Improving an antibody Fv against a DUF1488 family protein

The target is a DUF1488 family protein from Comamonadaceae, or possibly one domain of it.

Target sequence: MTLAFTSGRYSFTPFVNTHPQAGFIARLSIRSGQGVSSHDRVLTFSPHFGTEASALRYAFEQARLWLGARAGSIH

The site spans a strand from Arg41 to Phe45, the loop that follows, and a helical face from Tyr58 to Arg70.

Starting Fv: VH: EVQLQQSGTVLARPGASVKMSCEASGYTFTGYYMHWLKKRPGQGLEWIGTITPGSGSASYNQRFKGKAKLTAVTSTSTAYMELSSLTNEDSAVYYCTRQNNDGIAHEAFDYWGQGTTLTVSS VL: DIQMTQTTSSLSASLGDRVTISCRASQDLDDWLTWYQQKPDGTVKLLIYYASNLASGVPSRFSGSGSGTDYSLTISNLEQEDVANYFCQQLDDNRATFGGGTKLEIK

This is the structural model for those sequences.
């Protein structure tokens, strides 16, 4: 059920929180670095979802968009 | 055109409660997180909390739990902050601001209200 | 919590100057660093997001740089309208922290 992946020095872990009124909230952990010098940053996205799967896919797609934006800036 | 219009200056006495507003226009109110911030003279901004306008769910800085209460009314596209048990330390300018939700701009606050000045004095 | 430090609280410069304002974070931000301009009337505008990207409508004489824990805002060819307070910000897990600000004055 996880769409976790790595790209370069980054590890991406989509995950979901539930809220009784909001449904499923998409979140993304971006870990950078290795070992003791690593750190996490968490993004919490505004859209709400009716299913855990759709929230996970949204967070995964946001990670891909972020990677694409970084690759575009190298051009 | 995105706008965040905040309510006017508030003068209050210690121990009172006040409720200030932030009316949004020019965008889909429920599509963005709204944040509230405190600015005292000579100090940096402090984050108070975040409201999810569609659900009314709020999260708070631990320092402001019990002090601040965030709500939103979607029919009028208005976010509210209530501050209770006021003291002189609550005298500040308070801002509402919208969190961007796109790409690498996601963590930026792209539009700000004009600020509401609260003065608490005996 | 991530602490944000701007050691220079005020800065005085002349029209046409190049100025640089520094911001240090207590931990690596991976370029998730944002700059704002607060005019004397209190209005706040986004200037730079993700360390170096100019926000819409911001003049190109503003630029952001840095990485890790050390970031800078540079204003080239200083103009009178640049009189403002400049501050940095990070957001993690929807929790924001801010630098103390650097007030820029024109002498």
């Amino acid at each position: 059920m996880t769409l976790a992946f790595t790209s370069g020095r980054y590890s991406f872990t989509p995950f979901v929180n539930t809220h009784p009124q909001a449904g499923f909230i998409a979140r993304l952990s971006i870990r950078s670095g290795q070992g003791v010098s690593s750190h996490d940053r968490v993004l919490t996205f505004s859209p709400h979802f009716g299913t855990e799967a759709s929230a996970l896919r949204y967070a995964f797609e946001q990670a891909r968009l972020w990677l694409g934006a970084r690759a575009g800036s190298i051009h | 055109e995105v706008q965040l219009q905040q309510s006017g200056t508030v003068l209050a006495r210690p121990g009172a409660s006040v409720k200030m507003s932030c009316e949004a226009s020019g965008y889909t109110f429920t599509g963005y997180y709204m944040h509230w911030l405190k600015k005292r003279p000579g100090q940096g901004l402090e984050w108070i909390g975040t409201i999810t306008p569609g659900s009314g769910s709020a999260s708070y800085n631990q320092r402001f739990k019990g002090k601040a209460k965030l709500t939103a009314v979607t029919s009028t596209s208005t976010a509210y902050m209530e501050l209770s048990s006021l003291t002189n330390e609550d005298s500040a300018v308070y801002y509402c601001t919208r969190q961007n939700n796109d790409g690498i701009a996601h963590e930026a606050f792209d539009y700000w209200g004009q600020g509401t000045t609260l003065t608490v004095s005996s | 919590d991530i602490q944000m430090t701007q050691t220079t609280s005020s800065l005085s410069a002349s029209l046409g100057d190049r100025v640089t304002i520094s911001c240090r974070a207590s931990q690596d931000l991976d370029d998730w660093l944002t700059w704002y301009q607060q005019k004397p009337d209190g209005t706040v505008k986004l200037l730079i997001y993700y360390a170096s990207n100019l926000a819409s409508g911001v003049p190109s004489r503003f630029s952001g740089s840095g990485s890790g824990t050390d970031y800078s805002l540079t204003i080239s060819n200083l103009e009178q309208e640049d009189v403002a307070n400049y501050f940095c910000q990070q957001l993690d897990d929807n929790r924001a922290t801010f630098g103390g600000g650097t007030k820029l004055e024109i002498k």

Antibody residues are marked HC (heavy chain) or LC (light chain), and unmarked residues belong to the target. Numbering runs sequentially along each chain. Every structure and binding outcome here is a computed prediction, with no assay behind it. Each candidate is built on the current lead, initially the starting Fv.

1. The first candidate combines HC H106G with LC D30E. HC His106 packs against Leu43 and Phe45 and hydrogen-bonds to the Thr44 backbone, while LC Asp30 forms a salt bridge with Arg9 and contacts Tyr10, Ser32 and His39. According to the structural model, the pair sharply decreases binding. No reliable pose emerges. Glycine may leave a gap against the strand, though the longer acid could also contribute.

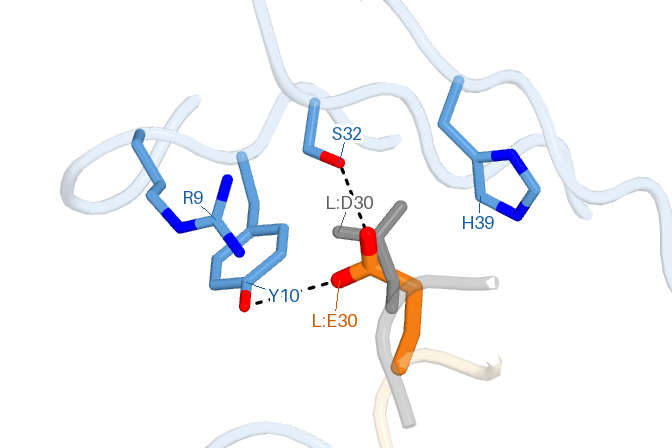
LC D30E near Arg9, Tyr10, Ser32 and His39, with the old side chain gray, the new one orange and target residues blue. Here and below, any dashes link polar atoms that lie close in one sampled model; some don't hold up in repeat predictions, and the text doesn't count them.

2. Next come HC Y32S and LC L91N. HC Tyr32 only grazes Ser46, and the LC Leu91 backbone hydrogen-bonds to Arg41. The variant is predicted to bind more tightly and becomes the current lead. Neither new side chain makes much contact, but HC Asn101 now engages Phe45 and the Ser46 backbone, and HC Tyr33 moves its backbone partner from Phe45 to Thr44. The benefit may therefore be indirect.

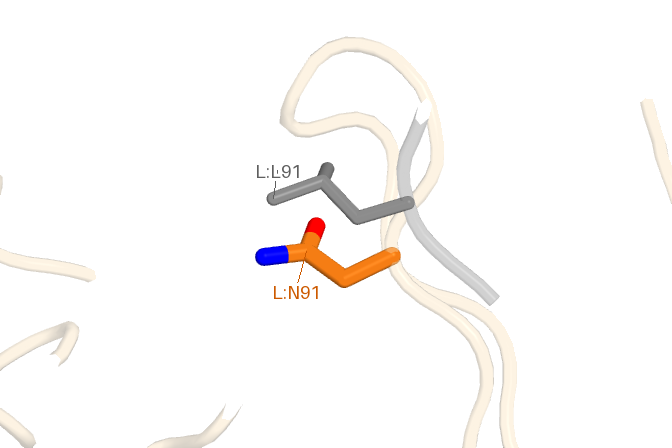
LC L91N, with no target residue close enough to draw.

3. HC Y33K/S55A is paired with LC Y50H. HC Tyr33 lies along Thr44, Phe45 and Ser46, HC Ser55 brushes His19 and His48, and LC Tyr50 rests on Trp66. Once these mutations are made, the Fv is expected to grip more loosely. LC His50 adds a hydrogen bond to Arg70, but HC Lys33 keeps only a backbone bond to Ser46, and HC Asn101 loses its contacts. Removing the ring from the strand is a plausible cause.

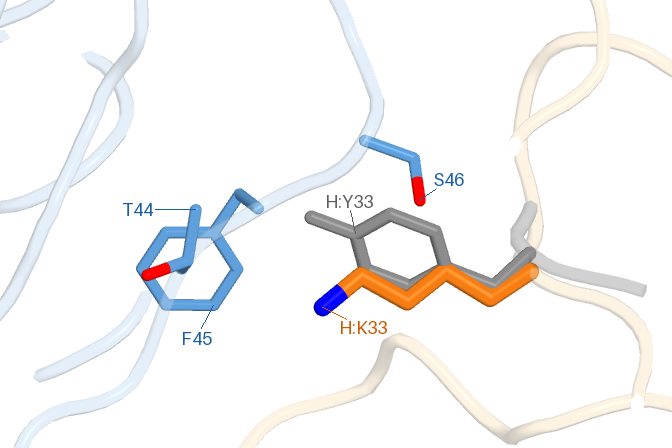
HC Y33K beside Thr44, Phe45 and Ser46.

4. This candidate carries HC S32D and LC L29M/D92A. HC Ser32 and LC Leu29 sit at the fringes of Ser46 and Arg41, respectively, while LC Asp92 forms a salt bridge with Arg41. Here the prediction is much worse binding, with no dependable pose. Alanine cannot pair with arginine's positive charge, which may explain part of the loss.

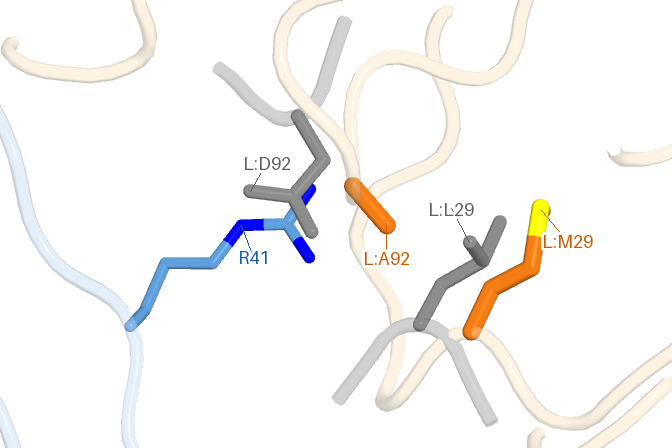
LC L29M/D92A near Arg41, overlaid on the earlier pose.

5. HC N101H/G103E/H106I alters the third heavy-chain loop. HC Asn101 contacts Phe45, Ser46 and Tyr58, the HC Gly103 backbone bonds to Gln62, and HC His106 lies on the strand. Benchmarked against the current lead, the variant ranks far lower for predicted binding. Its placement is uncertain. Glutamate may crowd the helix, but the three effects cannot be separated.

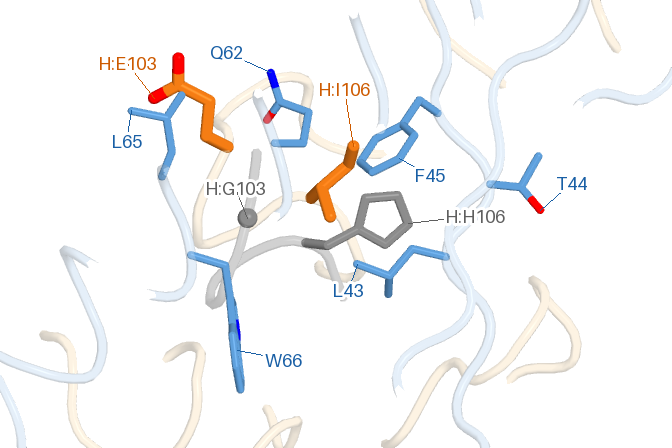
HC G103E/H106I among Leu43, Thr44, Phe45, Gln62, Leu65 and Trp66.

6. HC D102N and LC D92I replace two acids, the first hydrogen-bonded to Gln62 and the second paired with Arg41. The model indicates a steep drop in binding and finds no convincing pose. Both candidates that remove the LC 92 charge fare badly, suggesting that it matters, though neither isolates it.

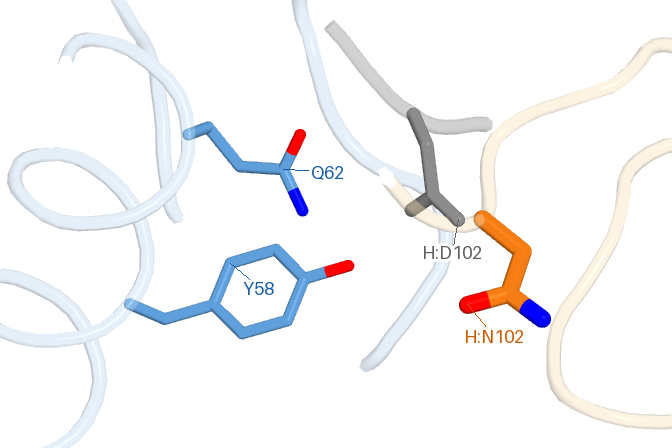
HC D102N near Tyr58 and Gln62, overlaid on the earlier pose.

7. HC N101Y accompanies LC D28S/D30N. HC Asn101 hydrogen-bonds to Ser46 and Tyr58, both LC aspartates touch His39, and LC Asp30 also bonds to Ser32. The complex is predicted to be far weaker than the current lead's. No pose is trustworthy, so an oversized ring at HC 101 and the loss of two charges both remain possible causes.

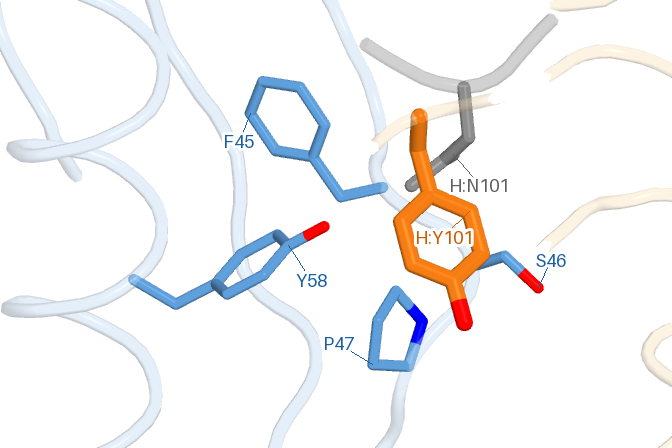
HC N101Y beside Phe45, Ser46, Pro47 and Tyr58.

8. HC Y33H joins LC D30Y/D92E. HC Tyr33 covers Thr44 through Ser46, LC Asp30 contacts Ser32 and His39, and LC Asp92 pairs with Arg41. With these mutations, the modelled grip tightens, and all three carry forward. HC His33 keeps the Thr44 backbone bond, LC Tyr30 packs against His39, and LC Glu92 preserves the salt bridge. HC Ser32 and HC Ser57 gain bonds to Ser46 and His19, while LC Asp28 lets go of His39. Retaining key chemistry in new shapes may improve the fit.

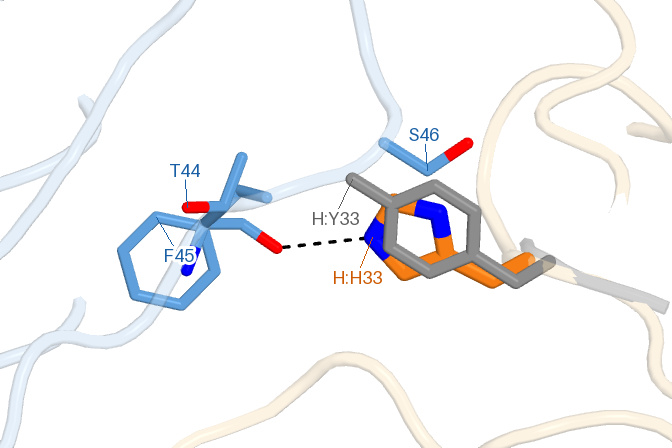
HC Y33H beside Thr44, Phe45 and Ser46.

9. HC G103D comes with LC Y50V/N94F. HC Gly103 bonds to Gln62 through its backbone, LC Tyr50 leans on Trp66, and LC Asn94 skims Thr44. This variant is expected to bind much worse, and the model cannot place it confidently. Crowding at HC 103 or lost aromatic packing at LC 50 could be responsible.

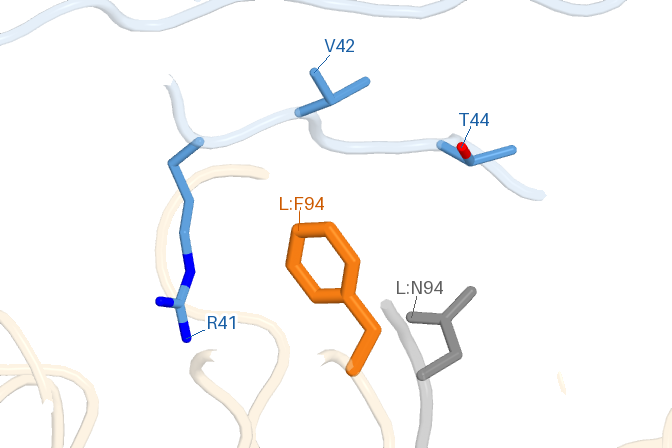
LC N94F near Arg41, Val42 and Thr44, overlaid on the earlier pose.

10. In LC W32Q/N53L, the outgoing tryptophan packs against Arg41, Leu43 and Trp66, while the asparagine has no steady partner. The variant ranks far below the current lead in predicted binding. LC Gln32 makes only glancing contacts, as does LC Leu53 near Ala69 and Ser73. Glutamine probably cannot replace the broad ring spanning strand and helix.

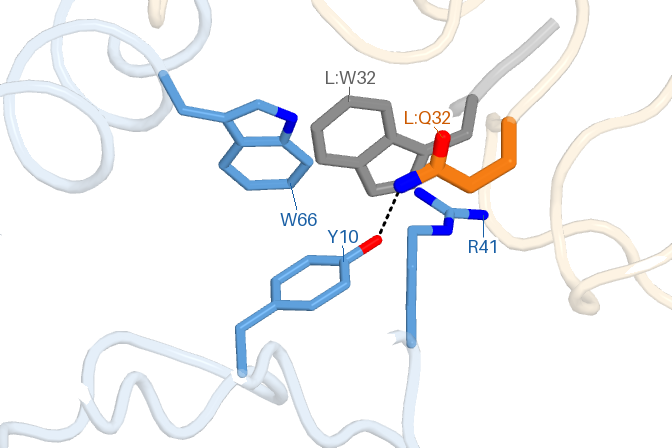
LC W32Q near Tyr10, Arg41 and Trp66, with the old binder overlaid on the new pose.

11. HC S57K is combined with LC Y30R/D93S. HC Ser57 hydrogen-bonds to His19, LC Tyr30 sits against His39, and LC Asp93 grazes Val42. According to the model, binding decreases. LC Arg30 still packs against His39, but the His19 bond and Val42 contact disappear. All three mutations make the Fv more positive, which may suit this arginine-bearing site poorly.

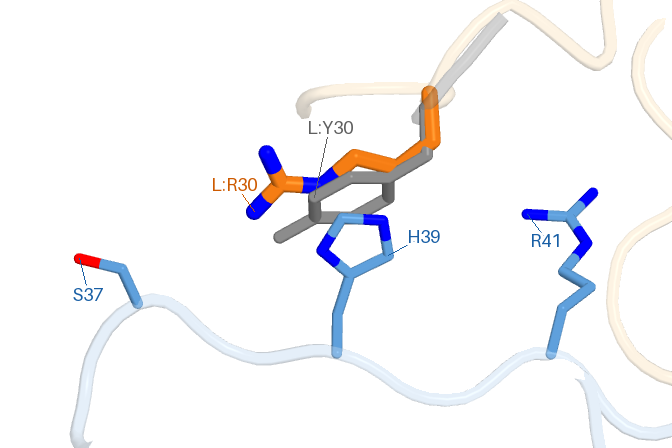
LC Y30R near Ser37, His39 and Arg41.

12. HC T52N/N101V is joined by LC S52Q. HC Thr52 lightly contacts Ser46 and His48, HC Asn101 engages Phe45, Ser46 and Tyr58, and LC Ser52 brushes His75. The complex is predicted to be about as tight as before, so the current lead stays. HC Val101 gives up both hydrogen bonds, and HC His33 trades its Thr44 bond for Phe45 packing. A new bond from HC Asn52 to the Ser46 backbone may compensate.

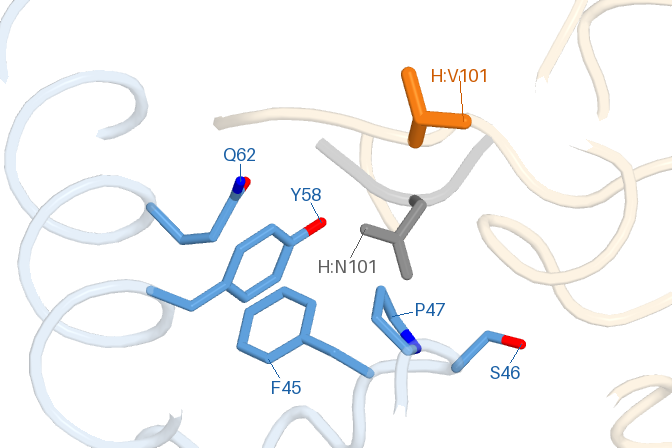
HC N101V among Phe45, Ser46, Pro47, Tyr58 and Gln62.

13. HC N101T/E107S is tested with LC Y30R. HC Asn101 bonds to Ser46 and Tyr58, HC Glu107 forms a salt bridge with Arg41, and LC Tyr30 contacts His39. The expected grip becomes far looser, with no reliable pose. Since similarly sized valine was tolerated at HC 101, suspicion falls on removing an acid and adding an arginine near Arg41.

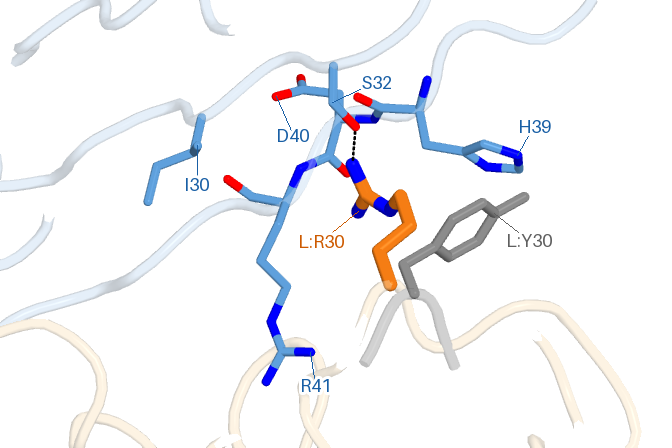
LC Y30R near the target's Ile30, Ser32, His39, Asp40 and Arg41.

14. HC S32G/P53L changes two neighbors of Ser46: the serine bonds to it through its backbone, and the proline just reaches it. The predicted result is worse binding. The pose shifts, HC Leu53 finds no steady partner, and HC His33 loses Thr44 and Ser46, although new backbone bonds form elsewhere. Both mutations could loosen the loops that position this histidine.

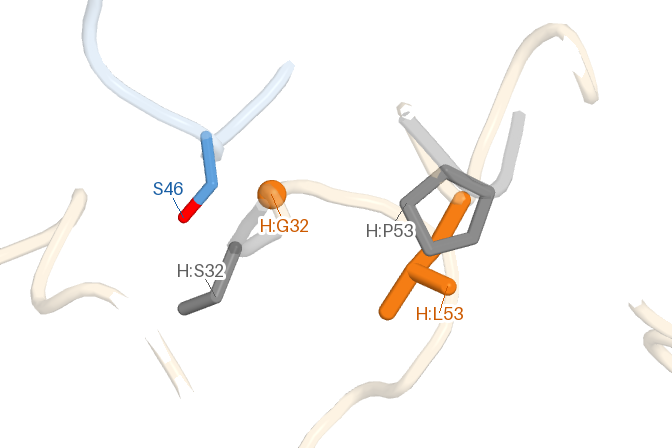
HC S32G/P53L near Ser46, with the old binder overlaid on the new pose.

15. HC H106L alone replaces the histidine that contacts Leu43, Phe45 and the Thr44 backbone. The variant ranks higher for predicted binding and becomes the current lead. HC Leu106 packs against Leu43 and Trp66, apparently suiting this hydrophobic patch well enough to outweigh the lost hydrogen bond. Isoleucine appeared in a much weaker candidate, but its companion mutations or different branching could explain that.

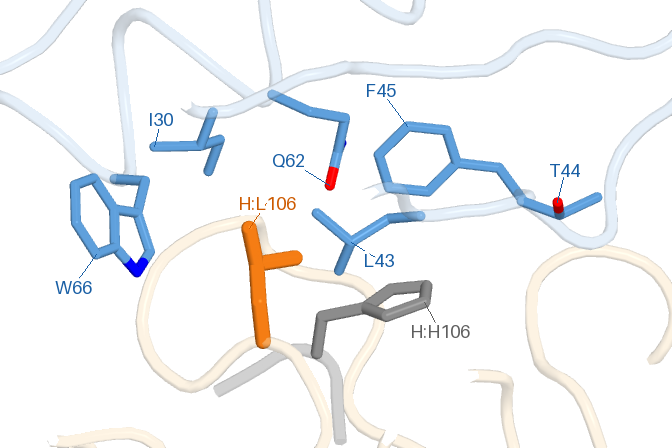
HC H106L among Ile30, Leu43, Thr44, Phe45, Gln62 and Trp66.

16. HC G31S modifies a glycine lying loosely against Ser46, Pro47 and Tyr58. The model shows binding essentially unaffected, and the mutation is not kept. Serine makes the same faint contacts, so its hydroxyl seems to add little.

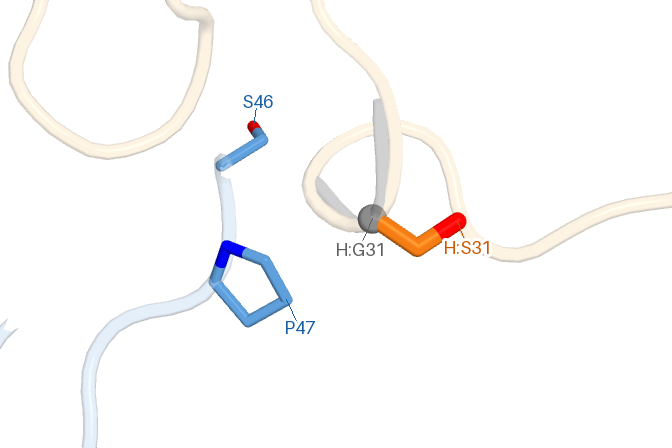
HC G31S beside Ser46 and Pro47.

17. HC G31S/S55L is paired with LC N53D. HC Gly31 is peripheral, HC Ser55 grazes Ala22 and His48, and LC Asn53 now hydrogen-bonds to Arg70 and Ser73. The complex is predicted to be tighter, making this the current lead. HC Leu55 packs against His19, Ile25 and His48, while LC Asp53 forms a salt bridge with Arg70 and keeps the Ser73 bond. Because HC G31S was neutral alone, the added packing, the charge pair or both probably account for the gain.

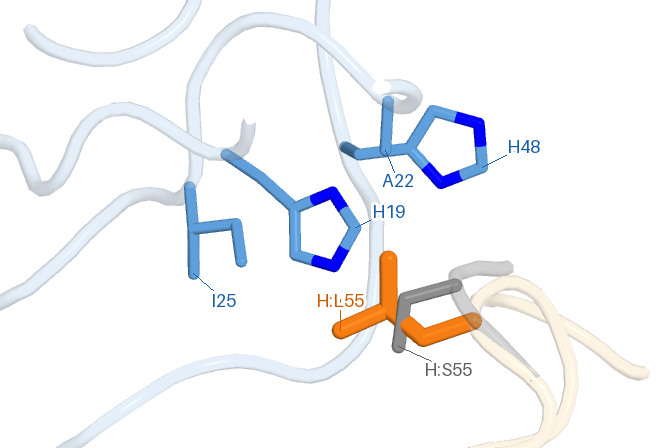
HC S55L among His19, Ala22, Ile25 and His48.

18. HC G103V replaces a glycine whose backbone bonds to Gln62 and Trp66. Once it is made, the Fv is expected to hold the target more loosely. Both bonds vanish, and valine scarcely reaches Gln62. Together with the glutamate and aspartate candidates, this suggests that a side chain here hinders close approach to the helix.

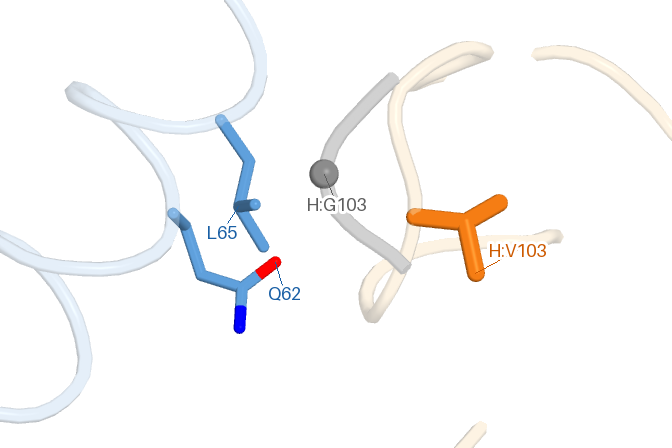
HC G103V beside Gln62 and Leu65.

The best design overall is candidate 17, which has a confidently modelled interface and is predicted to bind far better than the starting Fv. It carries HC G31S/Y32S/Y33H/S55L/H106L and LC D30Y/N53D/L91N/D92E.

Final Fv: VH: EVQLQQSGTVLARPGASVKMSCEASGYTFTSSHMHWLKKRPGQGLEWIGTITPGLGSASYNQRFKGKAKLTAVTSTSTAYMELSSLTNEDSAVYYCTRQNNDGIALEAFDYWGQGTTLTVSS VL: DIQMTQTTSSLSASLGDRVTISCRASQDLYDWLTWYQQKPDGTVKLLIYYASDLASGVPSRFSGSGSGTDYSLTISNLEQEDVANYFCQQNEDNRATFGGGTKLEIK

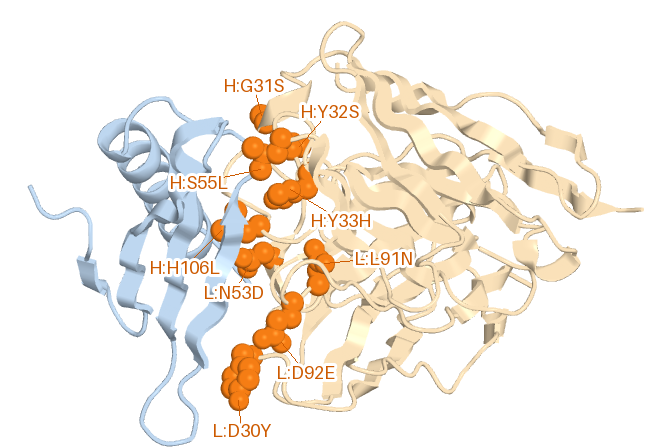
The final complex, with the target pale blue, the binder pale orange and side chains that differ from the start as orange spheres.

The predictions favor hydrophobic cover over Leu43 and Trp66, supplied by leucine at HC 106 and aromatic rings at LC 32 and LC 50, with another leucine at HC 55 reaching Ile25. They favor acids facing the target's arginines: LC Glu92 and HC Glu107 at Arg41, LC Asp53 at Arg70, and LC Asp31 at Arg9. A hydrogen-bonding ring at HC 33 suits Thr44 and Ser46, and glycine at HC 103 lets the backbone meet the helix. Only HC 106 and HC 103 among these were tested by single mutations, so the other preferences are less certain. The predictions argue against removing the acids around Arg41, adding positive charge nearby, shrinking LC Trp32, or placing a side chain at HC 103.